Design review: a nanobody against a DUF3168 domain-containing protein

The residue to know first on this target is Trp68, a large aromatic side chain on a strand, with Val32, Leu42 and His66 close to it. The target is a DUF3168 domain-containing protein from Nocardiopsis, and the sequence shown may be only one domain of it. Around Trp68 the site changes character. On one side are Glu45 and a strand surface that includes Val46, Val47, Ala62 and Val64. Beyond lie His107, His108, Arg109, Leu111 and Pro122, and a loop carries Asp113, Pro114, Asp115 and Pro116.

Both the structures and the verdicts on binding here are computed from models; nothing has been measured.

Target sequence: MASAAWPLQQAIYQRLAGDTELTAITGVHDEVPEAATYPHVLIGEVVEEPDDSHDNQGLTVAFVLHIWSKYRGYGEIGRILAHLDRLLDRRPLTVDGFELVAIFREHHRMLRDPDPTIRHCPVRYRVWLNKER

The binder is a nanobody, numbered sequentially along the chain shown rather than by an antibody scheme. Its second binding loop (CDR2) lies near target Trp68, its third (CDR3) covers the strands, and part of its framework meets the Asp113 to Pro116 loop. The first working design is the starting sequence.

Starting design: DVQLVESGGGVVQPGGSLRLSCVASGYSISDFDMGWYRQAPGKEREKVAHIYSSGGAIYADSAKGRFTISRDESKNTVYLQMNSLRPEDTAAYYCRALDVWTFEEYWGQGTLVTVSS

A model of the two together, with the target as the first chain:
Amino acid sequence: MASAAWPLQQAIYQRLAGDTELTAITGVHDEVPEAATYPHVLIGEVVEEPDDSHDNQGLTVAFVLHIWSKYRGYGEIGRILAHLDRLLDRRPLTVDGFELVAIFREHHRMLRDPDPTIRHCPVRYRVWLNKER
Amino acid sequence: DVQLVESGGGVVQPGGSLRLSCVASGYSISDFDMGWYRQAPGKEREKVAHIYSSGGAIYADSAKGRFTISRDESKNTVYLQMNSLRPEDTAAYYCRALDVWTFEEYWGQGTLVTVSS
Repeated sequence: MASAAWPLQQAIYQRLAGDTELTAITGVHDEVPEAATYPHVLIGEVVEEPDDSHDNQGLTVAFVLHIWSKYRGYGEIGRILAHLDRLLDRRPLTVDGFELVAIFREHHRMLRDPDPTIRHCPVRYRVWLNKER
Repeated sequence: DVQLVESGGGVVQPGGSLRLSCVASGYSISDFDMGWYRQAPGKEREKVAHIYSSGGAIYADSAKGRFTISRDESKNTVYLQMNSLRPEDTAAYYCRALDVWTFEEYWGQGTLVTVSS
């Protein structure tokens, strides 16, 4: 079975990096940059599982976006998160070789970091895909 | 139960080096992002370094070029190699683990680093 991880990562990167409203307020990276500027969004971990509750060619995929911010408080992270949802949550997305069934934000956490200069918010999205015939 | 134990702290002269270790138990570090934070007396805790479960790392500006975070999954341990130490690096250093799926955080008890002549 062909993995969806790479085409999904590419689709997510292109969706986020191609949006002028998002990129006006944050960097977007699909690999850990040598010299990160703040704020930025990093496309992180991807996990695929077969979806046994449907046809044998279905996949459920989770991926994590990391929001990093140097703004004191959570206002900047909140604005970035709202843009991530606008772009991804329950939106159509072309994933090469796959049919998108659903994508939605599943979980996020505004981490309690006592460092007043840096804030971190990992965000997990859930994707349900079927293989194209 | 997830537990983190730091070690390797001590007293060192300016310009010296130390390697901190953080040994995890109750889980495999392969499922966690790991990091180092520090807190000097009377100051707020600050991030030093973060290493993703995939192996990529990011550093605070104060640490770039001097500190290196690394992981050894066979020993379930994360390291912070600190070179060219300065008096302003004096702090308690804390290991942090973040579960990549649940986003639960775990912290060690800390290890003391003192840089002085």

1. Next to the working design, the phenylalanine 103 to histidine variant is predicted to bind the target worse. Phe103 sits in CDR3, where its side chain lies against target Val64, His107, His108, Arg109, Pro122, Val123 and Arg124, and its backbone hydrogen-bonds to Arg109. The model does not place the histidine reliably, so its own contacts remain unknown. A likely reason is that histidine is smaller and more polar than the phenylalanine this broad contact is built on. The working design stays as it was.

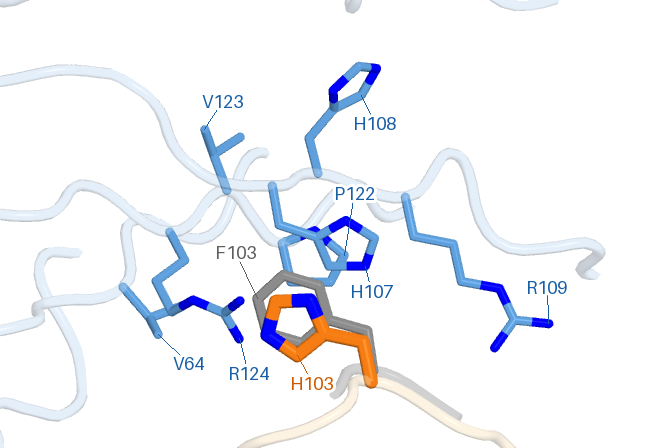
Phenylalanine 103 to histidine, laid onto the earlier design's pose, near target His107, Arg109 and Pro122, with the old side chain in gray, the new one in orange and the target's residues in blue. Here and below, any dashes link polar atoms that lie close in one sampled model; the description keeps to bonds found in a majority of the models.

2. In the tyrosine 52 to phenylalanine variant, the binder's modelled hold on the target is weaker. Tyr52, in CDR2, rests against target Val32, Leu42 and His66 and hydrogen-bonds to Trp68. Phenylalanine keeps the aromatic ring but has no hydroxyl, and its position in the model is uncertain. Losing that polar group probably costs the hydrogen bond to Trp68. The mutation is not kept.

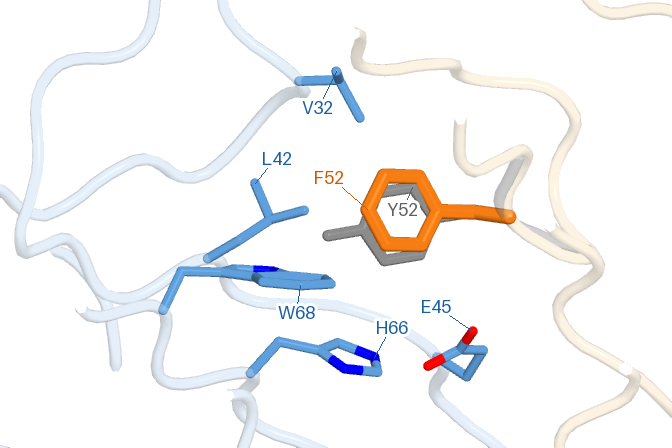
Tyrosine 52 to phenylalanine, laid onto the earlier design's pose, near target Val32, Leu42, His66 and Trp68.

3. Should phenylalanine 103 to asparagine be made, recognition of the target is expected to deteriorate. This is the same CDR3 position as in the first variant, with the same wide contact across target Val64, the two histidines, Arg109 and Pro122. The asparagine has no dependable placement in the model. Asparagine is small and polar, so it presumably cannot replace the nonpolar surface of the phenylalanine. The working design keeps Phe103.

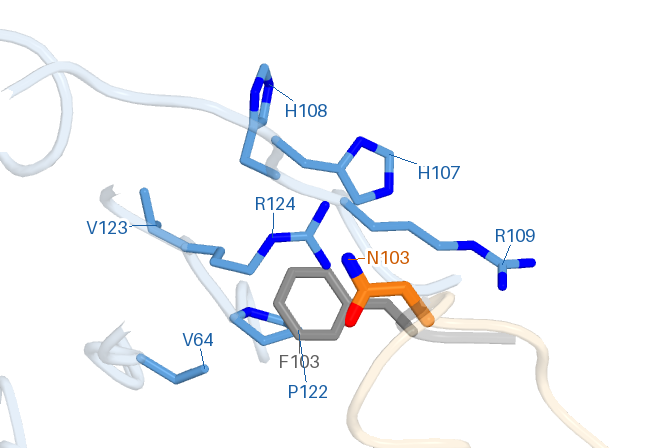
Phenylalanine 103 to asparagine, laid onto the earlier design's pose, near target His107, His108, Arg109 and Pro122.

4. Now, when it comes to phenylalanine 103 to serine, predicted binding to the target gets worse. The contacts at stake are again those of Phe103 with target Val64, His107, His108, Arg109 and Pro122. Serine is smaller still, and the model gives no trustworthy position for it. The likely problem is lost bulk: a serine side chain is too short to fill the space of an aromatic ring. Phe103 stays.

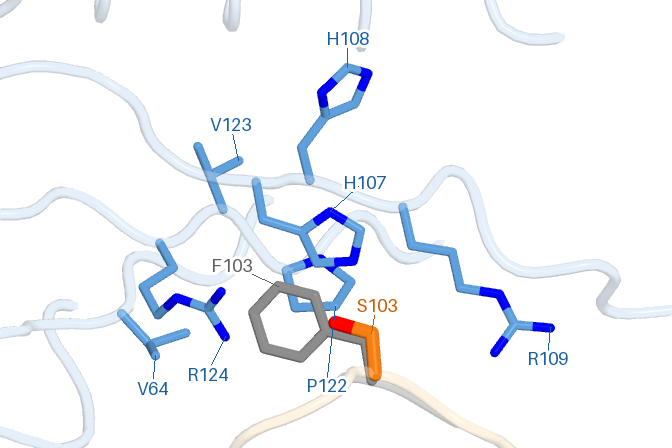
Phenylalanine 103 to serine, laid onto the earlier design's pose, near target His107, His108, Arg109 and Pro122.

5. Next to the working design, the serine 53 to alanine variant is predicted to bind the target about equally well. Ser53 is a CDR2 residue that only grazes target Glu45. Alanine makes a somewhat firmer contact with the same glutamate, but it is a small, uncharged side chain and probably has little to offer an acidic one. With no predicted gain, the working design keeps its serine.

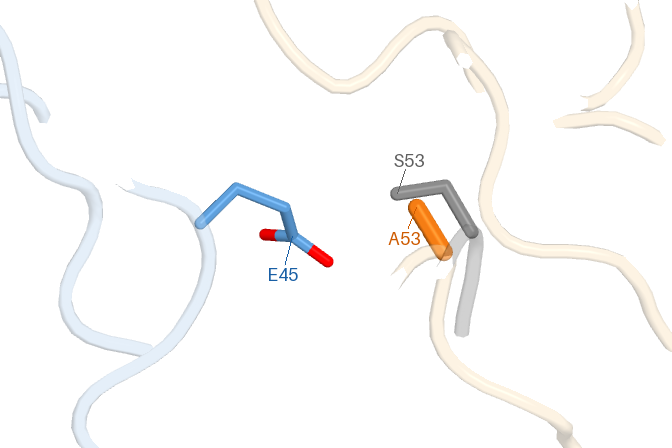
Serine 53 to alanine, near target Glu45.

6. In the variant that joins tyrosine 52 to threonine with tryptophan 101 to glutamine, the binder's predicted hold on the target is weaker. Tyr52 brings its contacts with target Val32, Leu42, His66 and Trp68. Trp101, in CDR3, covers Glu45, Val46, Val47, Ala62, Val64 and Arg124, and its backbone hydrogen-bonds to Arg124. Neither replacement is placed with confidence. Both mutations remove a large aromatic side chain, which plausibly explains the loss, but the pair does not show how much each contributes. Neither is carried forward.

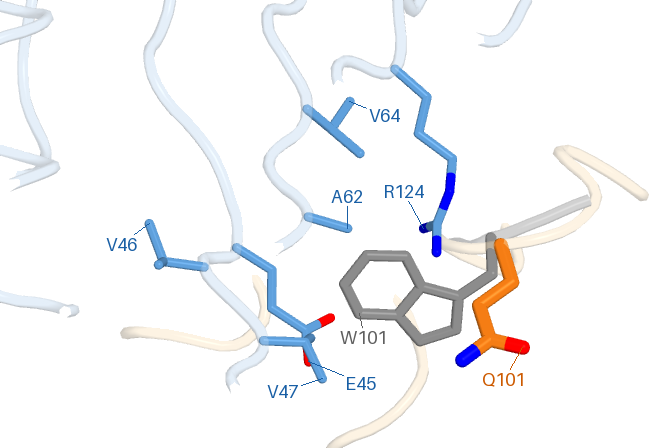
Tryptophan 101 to glutamine, one of this variant's two mutations, near target Val46, Val47, Ala62 and Val64.

7. Should isoleucine 58 to valine be made, recognition of the target is expected to continue essentially unaltered. Ile58, in CDR2, lies against target Trp68. In the variant, valine instead makes only slight contact with Val32, Pro33 and Ala36. Both side chains are nonpolar and close in size, which may be why the shift matters so little. The isoleucine remains in the working design.

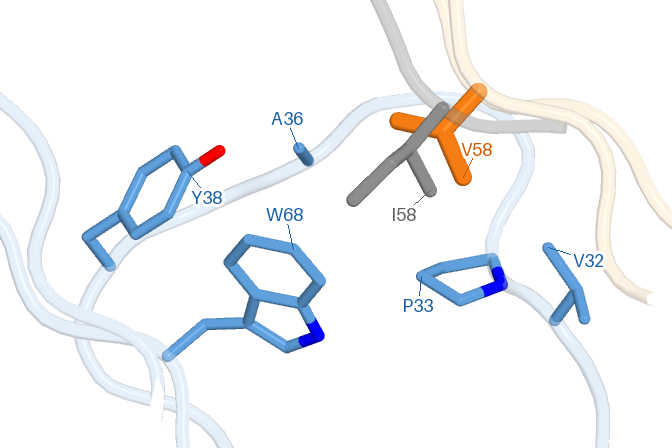
Isoleucine 58 to valine, near target Val32, Pro33, Ala36 and Trp68.

8. Now, when it comes to tyrosine 52 to proline together with valine 100 to leucine, predicted binding to the target gets worse. Tyr52 holds its place against target Val32, Leu42 and His66, with its hydrogen bond to Trp68, while Val100 in CDR3 touches Glu45. The model is unsure of both new side chains. Proline has neither an aromatic ring nor a hydroxyl, so it is a plausible source of the loss, though the leucine's share cannot be separated. The working design is unchanged.

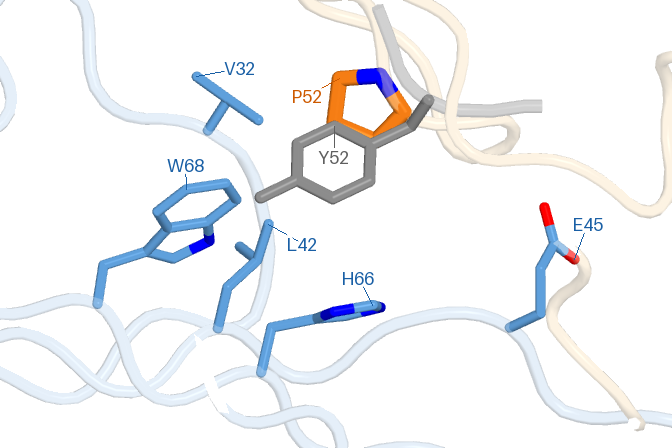
Tyrosine 52 to proline, one of this variant's two mutations, near target Val32, Leu42, His66 and Trp68.

9. Next to the working design, the variant with histidine 50 to glycine and tyrosine 52 to arginine is predicted to bind the target worse. His50 and Tyr52 are CDR2 neighbors that both meet target Trp68, and Tyr52 also reaches Val32, Leu42 and His66. Neither new residue has a reliable pose. The pair gives up two aromatic side chains beside an aromatic target residue, a probable cost that cannot be divided between them. Both original residues stay.

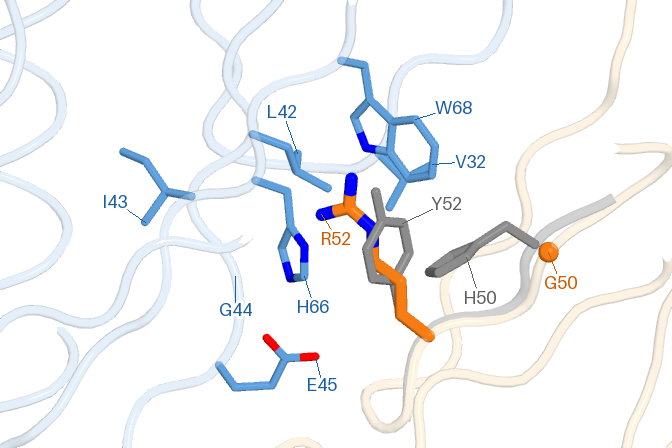
Histidine 50 to glycine and tyrosine 52 to arginine, laid onto the earlier design's pose, near target Leu42, His66 and Trp68.

10. In the serine 53 to asparagine variant, the binder's modelled hold on the target is about unchanged. Where Ser53 only skims target Glu45, asparagine forms a hydrogen bond with it. The added bond brings no predicted benefit, and the contacts alone do not say why. The serine is retained.

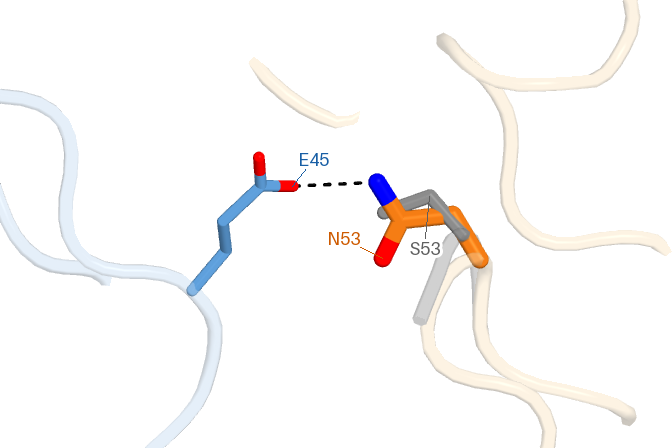
Serine 53 to asparagine, near target Glu45.

11. Should leucine 98 to phenylalanine be made, recognition of the target is predicted to improve. Leu98, in CDR3, touches only target Leu111. Phenylalanine keeps that contact and adds His120 and Pro122, so its larger nonpolar surface is the likely advantage. Elsewhere, binder Lys47 gains a salt bridge with target Asp113, while Tyr52 loses its contact with His66. This mutation is carried forward, and the working design now has Phe98.

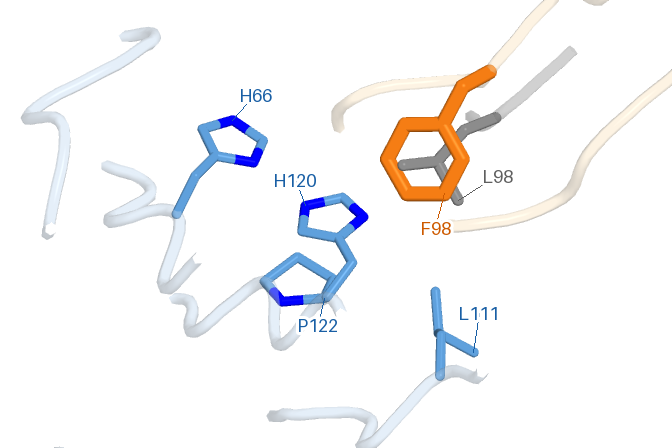
Leucine 98 to phenylalanine, near target Leu111, His120 and Pro122.

12. Now, when it comes to glycine 55 to arginine, predicted binding to the target stays about where it was. Gly55 is in CDR2 but has no lasting contact with the target, and neither does the arginine that replaces it. A side chain that meets nothing on the target probably has little influence, even a long, charged one. The glycine stays.

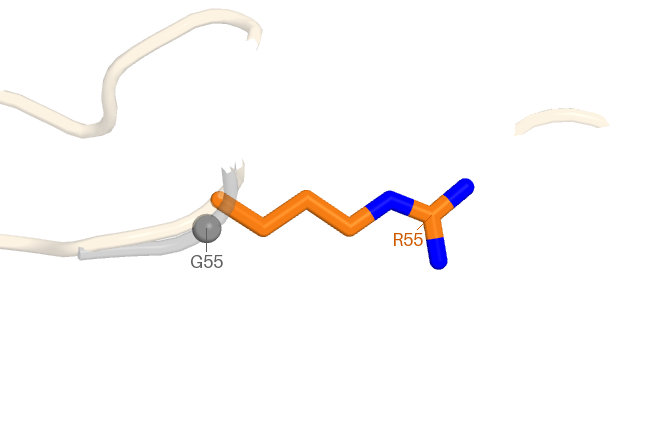
Glycine 55 to arginine, with no target residue close enough to be drawn.

13. Next to the working design, the glutamate 104 to tyrosine variant is predicted to bind the target worse. Glu104, in CDR3, forms a salt bridge with target Arg109 in the starting model, but has no steady contact in the current one. The tyrosine's position is not resolved with confidence. Losing a negative charge near Arg109 may play a part, but the contacts do not settle the matter. Glu104 is kept.

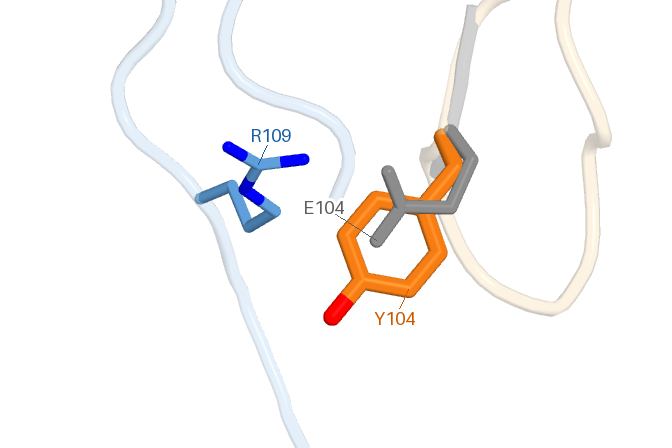
Glutamate 104 to tyrosine, near target Arg109.

14. In the arginine 96 to tyrosine variant, the binder's predicted hold on the target is stronger. Arg96, in CDR3, forms a salt bridge with target Asp113 and rests on Pro114. Tyrosine keeps only the proline contact, and binder Lys47 loses its own salt bridge with Asp113, while Phe103 gains contact with Val123. On charge alone this should hurt, so the listed contacts do not explain the improvement. The mutation is carried forward, and the working design now has Tyr96 and Phe98.

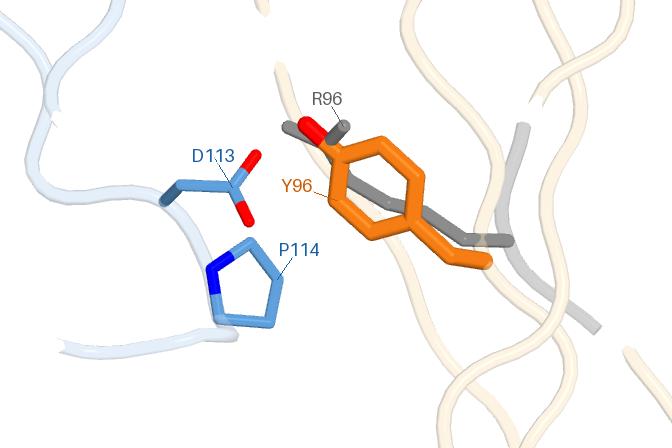
Arginine 96 to tyrosine, near target Asp113 and Pro114.

15. Should glycine 56 to phenylalanine and phenylalanine 103 to valine be made together, recognition of the target is predicted to deteriorate greatly. Gly56, in CDR2, makes only slight contact with target Val32, whereas Phe103 keeps its broad contact around His107, His108, Arg109 and Pro122. Neither new side chain is confidently placed. Valine is nonpolar but much smaller than phenylalanine, which may account for part of the loss; what the bulky residue at 56 adds is unknown. Neither mutation is kept.

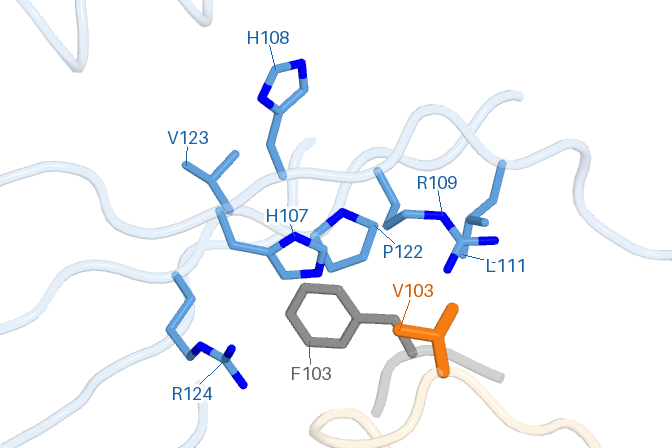
Phenylalanine 103 to valine, one of this variant's two mutations, near target His107, His108, Arg109 and Pro122.

16. Now, when it comes to aspartate 33 to leucine together with tyrosine 96 back to arginine, predicted binding to the target gets far better. Asp33, in CDR1, sits close to target Glu45, a like charge; leucine 33 instead lies against Trp68. Arg96 regains its salt bridge with Asp113 and stays on Pro114, and Lys47 also pairs with Asp113 again. Ser53 loses a hydrogen bond to Glu45. Removing the repulsion at 33 is a plausible cause, particularly as the opposite change at 96 was itself predicted to help, but the two mutations are never separated. Both are carried forward.

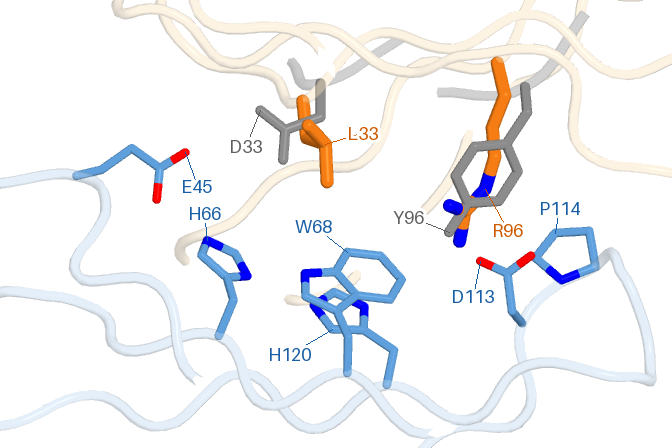
Aspartate 33 to leucine and tyrosine 96 to arginine, near target Glu45, Trp68, Asp113 and Pro114.

This last variant is the best design overall, and its modelled interface is confident. It differs from the starting sequence at two positions, with leucine at 33 and phenylalanine at 98; position 96 is arginine, as at the outset.

Final design: DVQLVESGGGVVQPGGSLRLSCVASGYSISDFLMGWYRQAPGKEREKVAHIYSSGGAIYADSAKGRFTISRDESKNTVYLQMNSLRPEDTAAYYCRAFDVWTFEEYWGQGTLVTVSS

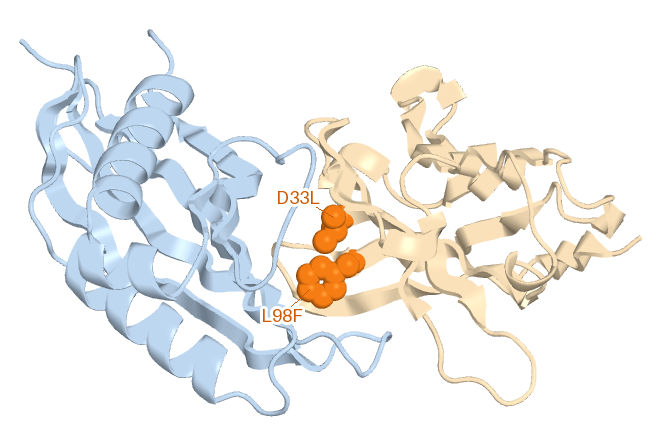
The whole final complex, with the target in pale blue, the binder in pale orange and the side chains that differ from the start as orange spheres.

What this target wants, as far as the predictions go, is aromatic and nonpolar surface over its strands, and positive charge beside its acidic loop. Position 103 favors phenylalanine: histidine, asparagine and serine are each predicted to be worse, as is valine in a pair. Position 52 favors tyrosine, hydroxyl included, since phenylalanine alone is predicted to weaken binding. Position 98 rewards a large nonpolar side chain that reaches target Leu111, His120 and Pro122. Trp101 and His50 look worth keeping, though each is tested only alongside a change at 52.

Near target Glu45 and Trp68, the predictions favor leucine over aspartate at 33, with the caution that position 96 changes at the same time. Position 96 itself is unsettled: arginine can pair with Asp113, yet tyrosine is predicted to do better in one background. Glu104 is best left alone, even without a clear reason. Positions 53, 55 and 58 tolerate the changes tried and offer little gain. The main things to avoid are small or polar replacements at 103, any loss of the tyrosine at 52, and negative charge facing Glu45.